# Side-chain substitutions in an antibody Fv directed at a phage tail assembly protein

The target was a phage tail assembly protein from Pseudomonas, possibly a single domain of it. Its site was mostly helical, with hydrophobic side chains set among charged ones. The binder was an antibody Fv, numbered here sequentially along each chain. All structures and effects on binding came from computational prediction, and none was measured.

Target sequence: MPSWLSVTTDQAVVTLTCPSEINGVSVDKLPLRSPTVGDVRAANRDAAGDAEQRELVLFASLAGAPIADLEGLKLVDFNRLQAGYFRMDQDDGI

Starting Fv: VH: QVQLQESGPGLVAPSQSLSITCTVSGFSLTIYFINWVRQPPGKGLEWLGMIEADGETDYNSALKSRLSISKDNSKSQVFLKMNSLHTDDTARYYCARLTLMGIDYWGQGTTLTVSS VL: DIVLTQSPASLSASVGETVTITCRASGNVKLHLAWYQQKQGKSPQLLVYYASSLADGVPSRFSGSGSGTQYSLKINSLQPDDFGSYYCQHYSWFPQTFGGGTKLEIK

This is the structural model for those sequences.
């Protein structure tokens, strides 16, 4: 588990390398909730076949923030969201 | 026009090392993750490992001691190295683009035969 | 590591039939399950991701379903182009794993 990532049953909290403005507030951590089927379907529908847009729409929904705020992240911090996504929802046991 | 193309040696002797290059076009390695997957003749798919957009890697647990994945973002290339080859490593090797929505594009694969 | 068990390992069916392939996970994969089609001699192609979402360009006669440890791929009204192998895959946390595959042959 990377030092900048904290995963619970309900969310992944990503520590950003650079404070960013999310919902009008400067933050250094960004919580992503676990996706639902509805979140994934909405991202697929709203992105119109564009894979990068699909990821932005999904992260915006999971973070509870506008897409424009996610577009404002540094690339390294966007990569942290991607890595967090693949590590969230881990098996809690056997 | 997303494309991935594997290039490798074709035939290698046991105990030697494998090196395969995946050249990508139509997308940036600074945004997308790359999976490596192999398929022995007549058998199923086996995940070997992956490299994240930031260069972090993860590997199949059984093969981890023999595998290394790296990349050169500026050349749009991803590299798979496997040491101490066995005849059981004979397979078609794929690189593939991993997104949050699964593996959406695959290379055509390159065949490795490990034989004396 | 999550082990995915597909069944059946092979099946024969006629054009126009409906078939269902199942994938059972050794632990809860929480909808992080994809399905791939591989025609003989070709690379795999994504059909379904996140258990039930169709990939771009996939016909609506394909559908995925399931949750937890039990997942299915259904193919309605089989077409000649649908024959080949099908794999499920858990694709979120690492290591990722594939099911053993299901070979769908023309009867």
């Amino acid at each position: 588990m990377p030092s900048w990532l904290s995963v619970t049953t309900d969310q992944a909290v990503v520590t950003l390398t650079c404070p960013s403005e999310i919902n009008g507030v400067s933050v250094d951590k960004l919580p992503l909730r676990s996706p639902t089927v509805g979140d994934v379907r909405a991202a697929n529908r709203d992105a119109a076949g564009d894979a990068e847009q699909r990821e932005l729409v999904l992260f915006a929904s999971l973070a509870g923030a506008p897409i424009a705020d996610l577009e404002g992240l540094k690339l390294v911090d966007f990569n942290r969201l991607q890595a967090g996504y693949f590590r969230m929802d881990q098996d809690d046991g056997i | 026009q997303v494309q991935l193309q594997e290039s490798g040696p074709g035939l290698v002797a046991p105990s030697q090392s494998l090196s395969i290059t995946c050249t990508v076009s139509g997308f940036s390695l600074t945004i997308y993750f790359i999976n490596w997957v192999r398929q022995p003749p007549g058998k199923g798919l086996e995940w070997l490992g992956m490299i994240e957009a930031d260069g972090e890697t993860d590997y199949n647990s059984a093969l981890k001691s023999r595998l290394s994945i790296s990349k050169d973002n500026s050349k749009s290339q991803v590299f798979l190295k496997m040491n101490s080859l066995h005849t059981d490593d004979t397979a078609r090797y794929y690189c593939a683009r991993l997104t949050l929505m699964g593996i959406d594009y695959w290379g055509q694969g390159t065949t490795l035969t490990v034989s004396s | 590591d999550i082990v995915l068990t597909q069944s059946p390992a092979s099946l024969s069916a006629s054009v126009g039939e409906t078939v269902t392939i199942t994938c059972r996970a050794s632990g809860n994969v929480k909808l992080h399950l994809a399905w791939y089609q591989q025609k003989q001699g070709k690379s795999p192609q994504l059909l379904v991701y996140y258990a039930s979402s169709l990939a771009d360009g996939v016909p609506s006669r394909f559908s995925g379903s399931g949750s937890g440890t039990q997942y299915s791929l259904k193919i309605n009204s089989l077409q000649p182009d649908d024959f080949g192998s099908y794999y499920c895959q858990h694709y979120s946390w690492f290591p990722q794993t594939f099911g053993g595959g299901t070979k769908l042959e023309i009867k």

In the starting model, heavy F33, L98 and L100 and light F94 gathered around target F86. Heavy CDR-H1 lay against target A51, E52, N79 and Q82, while light Y49 and Y50 covered target V40 and its neighbours. Each mutant was compared with the parent sequence, meaning the best design up to that point.

Mutant 1. The light S92N form was predicted to grip the target about as tightly as the parent sequence, and was not kept. In CDR-L3, both serine and asparagine only grazed target Y85 and F86. Light H32 moved its hydrogen bond from target D89 to Y85, and heavy L100 lost a backbone bond to Y85, apparently at little net cost.

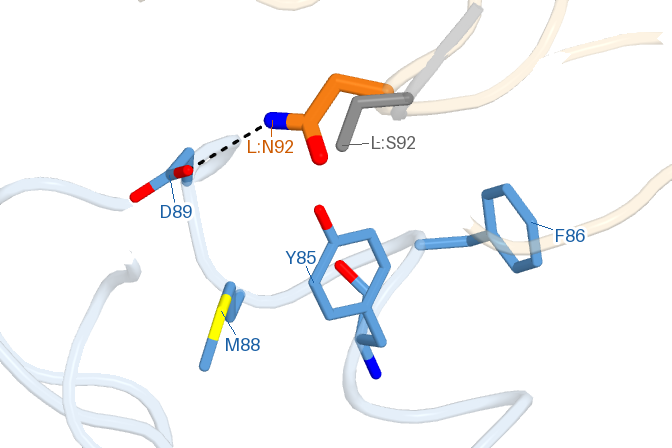
Light S92N near target Y85, F86, M88 and D89, with the old side chain in gray, the new in orange and target residues in blue. Dashes in these pictures mark polar contacts in a single prediction; only those that persist from model to model count as bonds in the text.

Mutant 2. After heavy T99R, the binder showed a large loss in predicted affinity. The CDR-H3 threonine had made only marginal contact with target E55 and F86. Arginine might have paired with nearby target acids, but the mutant could not be placed reliably, so contacts offered no explanation. The long side chain may have disturbed the loop.

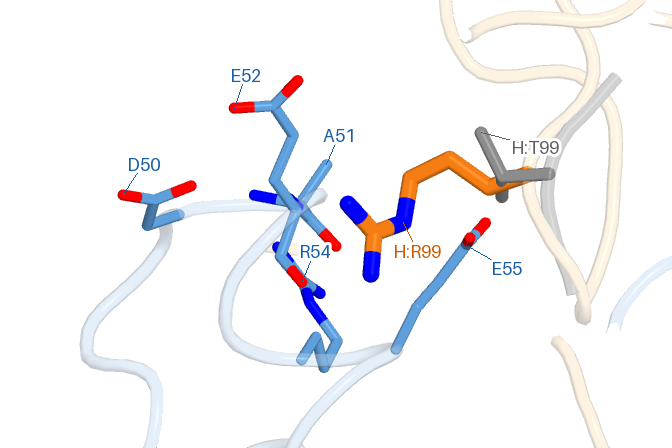
Heavy T99R laid onto the earlier design's pose, beside target D50, A51, E52, R54 and E55.

Mutant 3. Light Y49D left the predicted interaction essentially unchanged, and the parent sequence stood. The framework tyrosine had rested on target V40 and hydrogen-bonded to N44. Aspartate instead formed a salt bridge with target R54, while light S53 took over the bond to N44. These gains seemed to offset the lost packing and two lost backbone bonds from heavy L100.

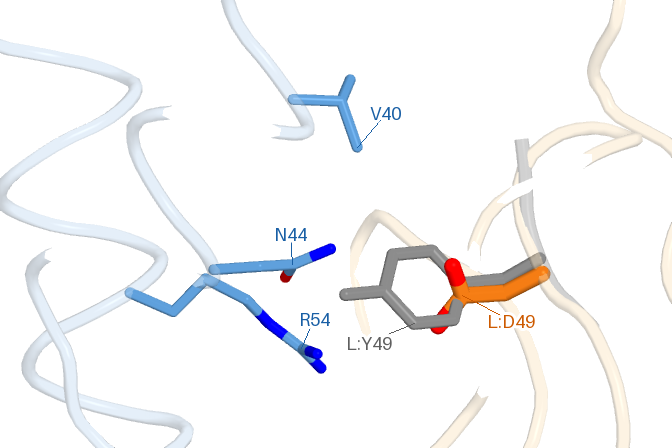
Light Y49D with target V40, N44 and R54.

Mutant 4. The heavy Y32F variant was predicted to bind far more tightly and became the parent sequence. Removing the hydroxyl from this CDR-H1 ring cost a hydrogen bond to the backbone of target E52, but the ring now lay against E55 as well as A51 and E52. Heavy L100 reached target L58, and heavy D104 replaced light D56 as the partner of target R54. Closer seating of the ring was a plausible cause.

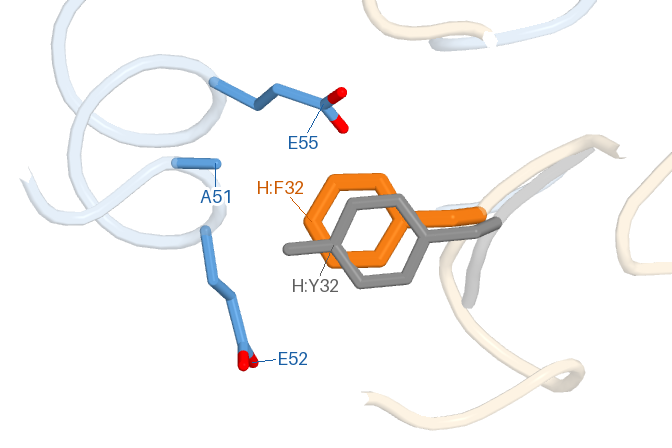
Heavy Y32F with target A51, E52 and E55.

Mutant 5. With heavy A53Q, predicted binding weakened sharply. The CDR-H2 alanine had scarcely reached target N79 and Q82, whereas glutamine packed against the first and hydrogen-bonded to the second. However, heavy L100 lost target L58 and its backbone bond to Y85, and light S92 lost a bond to the F86 backbone. The extra bulk probably shifted the wider interface.

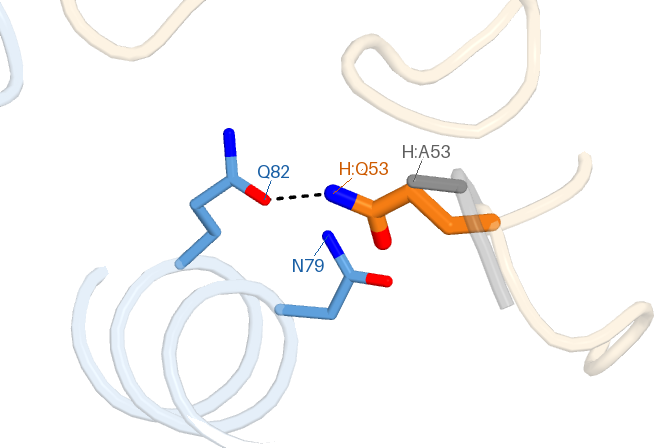
Heavy A53Q with target N79 and Q82.

Mutant 6. For heavy L100H with light S92R, predicted affinity was reduced. The CDR-H3 leucine had sat among target E55, L58, F59, Y85 and F86. Histidine added hydrogen bonds to E55 and Q82 but no longer touched L58. Arginine exchanged the serine's bond to the target F86 backbone for bonds to Y85 and M88 and a salt bridge with D89. Burying a polar ring in a largely hydrophobic patch may have been costly, although neither substitution was tested alone.

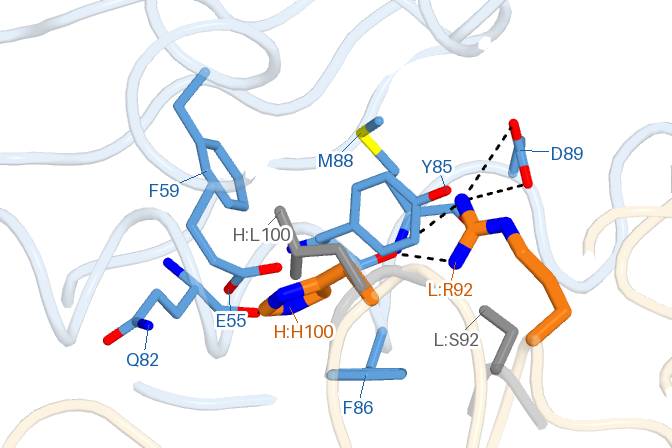
Heavy L100H and light S92R with target E55, F59, Q82, Y85, F86, M88 and D89.

Mutant 7. The form carrying heavy I31A and F33W was predicted to hold the target much less tightly. Alanine kept the backbone bond to target Q82 but gave up the isoleucine's packing on E52. Tryptophan added target A83 to the phenylalanine's contacts with Q82 and F86. Heavy F32 also lost target E55 and heavy L100 lost L58, suggesting that one or both substitutions had unseated CDR-H1.

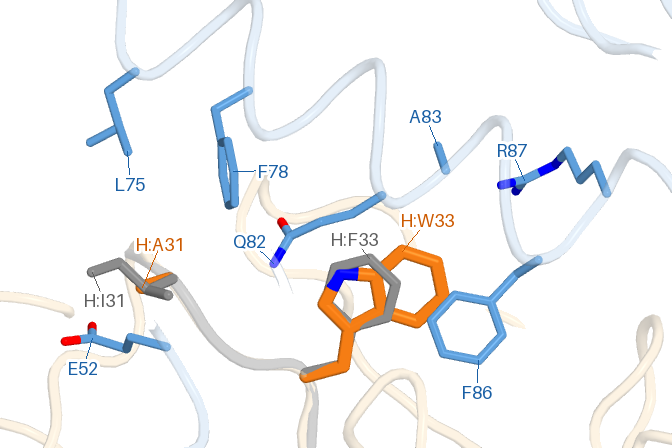
Heavy I31A and F33W with target E52, Q82, A83 and F86 among the residues drawn.

Mutant 8. After heavy D54F and light Y50W, predicted affinity fell far below that of the parent sequence. Phenylalanine packed against target N79, which the aspartate had only brushed. In CDR-L2, tryptophan still covered target P35, V37 and V40, but hydrogen-bonded to Y85 in place of the P35 backbone. Light H32 lost its packing on Y85, and the heavy D104 salt bridge opened. Either larger side chain could have been responsible.

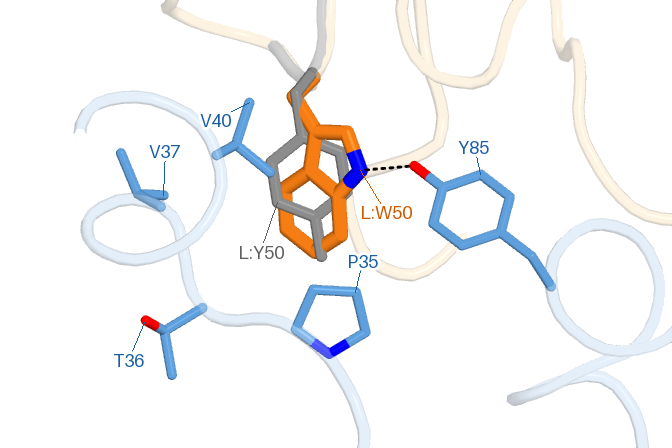
Light Y50W with target P35, T36, V37, V40 and Y85.

Mutant 9. Heavy A53H together with light Y50L greatly weakened the predicted interaction. No dependable pose emerged, so the new contacts were unknown. Histidine added bulk where glutamine had already fared poorly, and leucine lacked the hydroxyl that had bonded to the target P35 backbone. Either might have contributed.

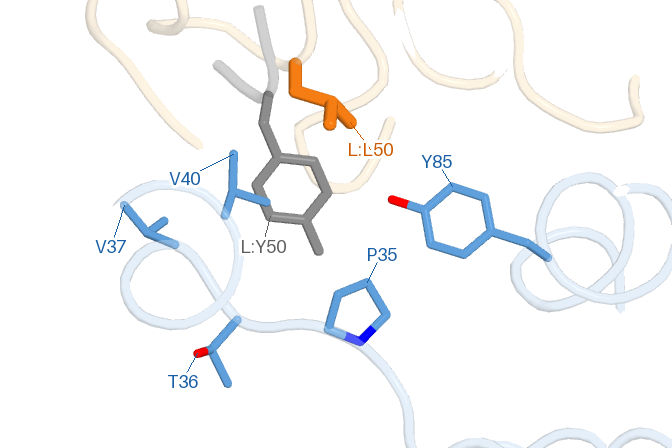
Light Y50L with target P35, T36, V37, V40 and Y85.

Mutant 10. The variant combining heavy E52R and light S92R was predicted to bind less tightly than the parent sequence. The CDR-H2 glutamate had formed a salt bridge with target R87, and its replacement touched A83 while bringing a positive charge close to R87. Light R92 again paired with target D89, as light H32 lost its bond there. Repulsion was a likely cause, but light S92R was common to this mutant and mutant 6 and could not be excluded.

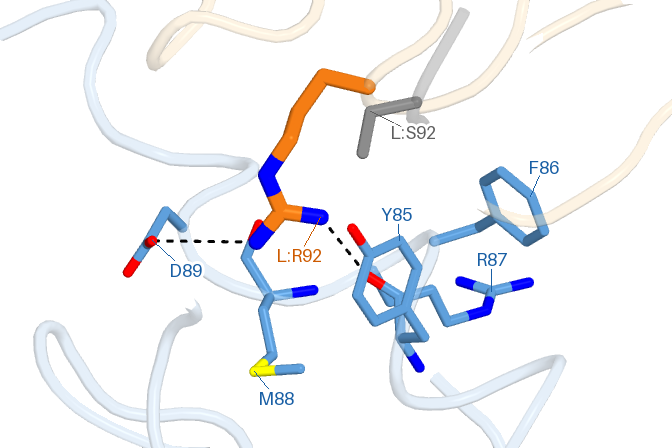
Light S92R with target Y85, F86, R87, M88 and D89.

Mutant 11. With heavy D54Q and light S53T, predicted binding improved, and both were carried into the new parent sequence. The old side chains had hardly engaged the target. Glutamine, longer and uncharged, packed against target V76 and N79 and hydrogen-bonded to N79. Threonine, with one added methyl group, packed against target V40, R41 and N44. Both appeared to fill space at the margins of the site, though their separate shares were unknown.

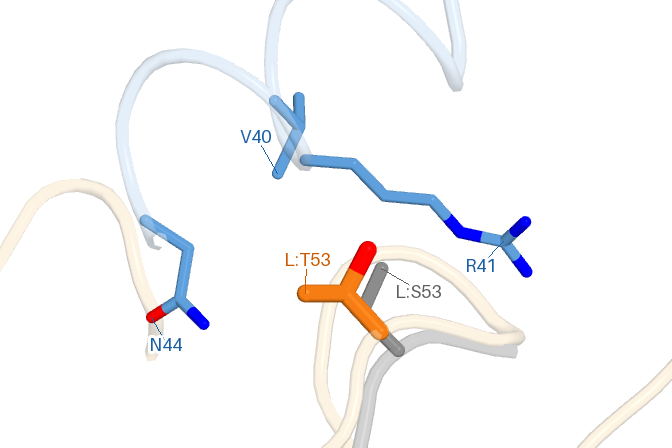
Light S53T with target V40, R41 and N44.

Mutant 12. For light H32Y with light Y50L, predicted affinity was severely compromised. Tyrosine in CDR-L1 kept the histidine's contacts with target Y85 and D89 and extended to P35. Leucine retained target V37 and V40 but lost both the packing and the hydrogen bond at P35, and light T53 lost V40. A loosened CDR-L2 would fit the other mutants lacking light Y50, although each carried a second substitution.

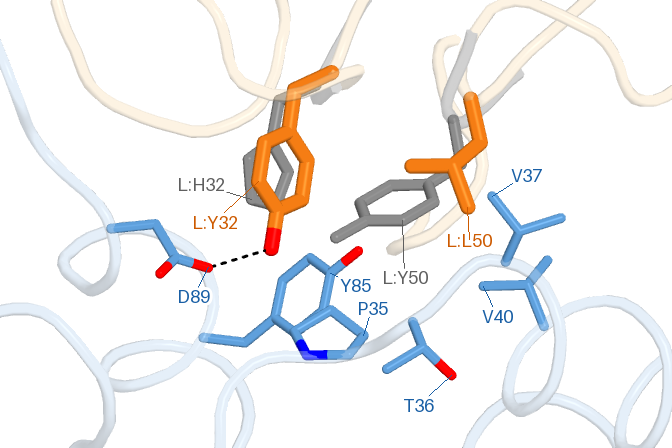
Light H32Y and Y50L with target P35, T36, V37, V40, Y85 and D89.

Mutant 13. The light Y91R form gripped the modelled target about as tightly as the parent sequence, which was retained. Arginine packed against target F86, which the CDR-L3 tyrosine had only skimmed. Heavy L100 traded target L58 for Q82, while the heavy D104 salt bridge and the light S92 hydrogen bond were lost. Gains and losses seemed to cancel.

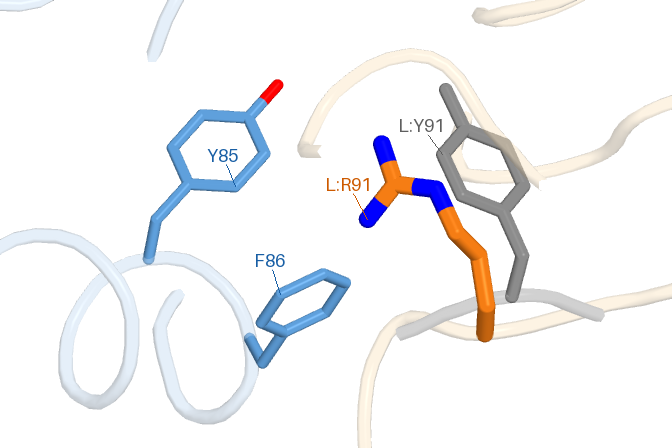
Light Y91R with target Y85 and F86.

Mutant 14. After heavy A53N and light F94I, the binder showed a steep drop in predicted affinity. Asparagine kept the alanine's contact with target N79 and added a hydrogen bond to Q82, yet heavy F33 lost both Q82 and A83. Isoleucine gave up the CDR-L3 ring's packing on target F86 and only grazed Q90. Crowding at heavy 53 and poorer cover of F86 were both credible causes.

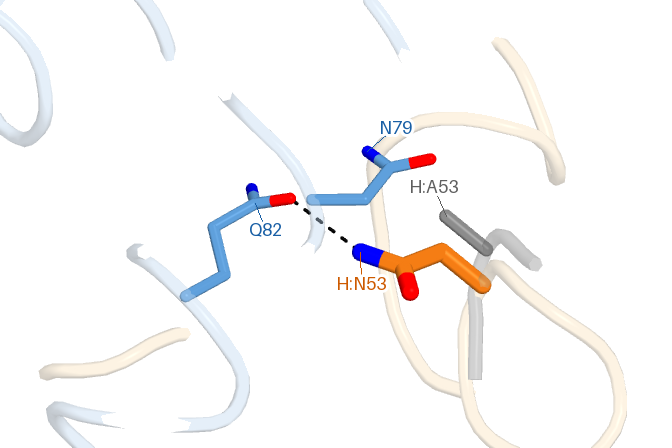
Heavy A53N with target N79 and Q82.

Mutant 15. Heavy F32Y together with light L54Y had little effect on the predicted interaction and was not adopted. The restored tyrosine regained its bond to the target E52 backbone and lost E55, and the heavy D104 salt bridge disappeared. Light Y54 made a backbone hydrogen bond to target N44, which leucine had barely reached. Given mutant 4, either light Y54 compensated for the reversion or phenylalanine mattered less in this later background.

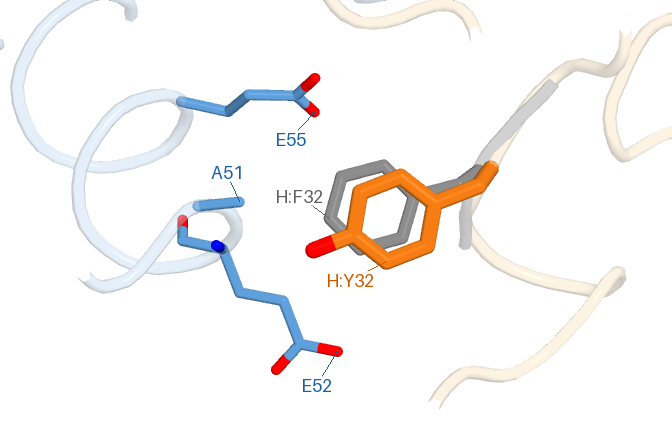
Heavy F32Y with target A51, E52 and E55.

Mutant 16. The heavy R97L variant was predicted to bind far less tightly. Arginine, at the base of CDR-H3, had only a glancing contact with target A51, and leucine made no stable contact. Heavy I31 lost target E52, and light S92 lost its bond to the F86 backbone. Direct contacts explained little, and the arginine may instead have supported the loop's shape.

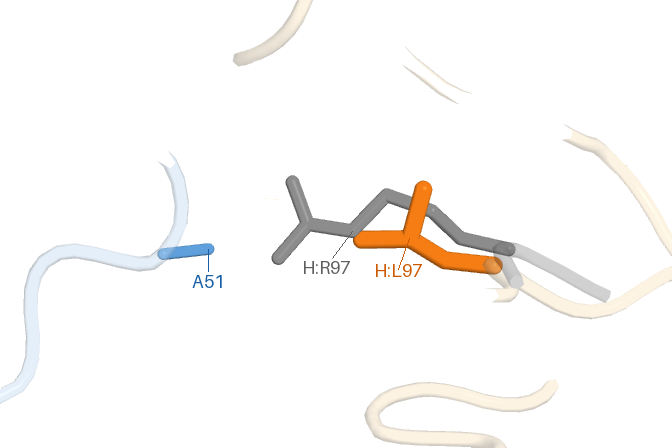
Heavy R97L with target A51.

The best design overall was mutant 11, carrying heavy Y32F, heavy D54Q and light S53T. Its interface was modelled with confidence, and its predicted binding was far stronger than that of the starting Fv.

Final Fv: VH: QVQLQESGPGLVAPSQSLSITCTVSGFSLTIFFINWVRQPPGKGLEWLGMIEAQGETDYNSALKSRLSISKDNSKSQVFLKMNSLHTDDTARYYCARLTLMGIDYWGQGTTLTVSS VL: DIVLTQSPASLSASVGETVTITCRASGNVKLHLAWYQQKQGKSPQLLVYYASTLADGVPSRFSGSGSGTQYSLKINSLQPDDFGSYYCQHYSWFPQTFGGGTKLEIK

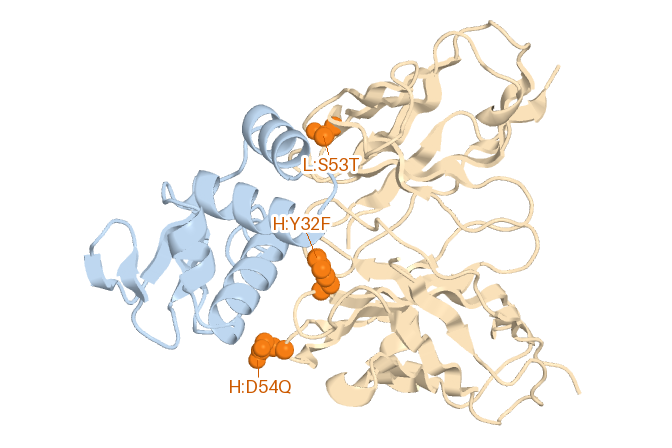
The whole final complex, with the target in pale blue, the binder in pale orange and the side chains that differ from the start as orange spheres.

Taken together, the predictions favored hydrophobic side chains around target F86 and the adjoining L58, F59 and Y85, supplied by heavy F33, L98 and L100 and light F94. They favored an aromatic ring at heavy 32 against target A51, E52 and E55, with phenylalanine preferred in the only isolated comparison. At the margins, the best design placed glutamine at heavy 54 against target V76 and N79, and threonine at light 53 against V40, R41 and N44. It retained tyrosine at light 50 over target P35, an acid at heavy 52 facing R87, and light H32 and W93 beside D89, although these preferences were not isolated.

The predictions disfavored enlarging heavy A53, placing arginine at heavy 99 and replacing heavy R97 with leucine, even though the original residues made little contact with the target. Added hydrogen bonds and salt bridges were no guarantee of a predicted gain, and often came with lost packing elsewhere. The favored substitutions were modest ones that extended the contact surface while leaving the hydrophobic center in place.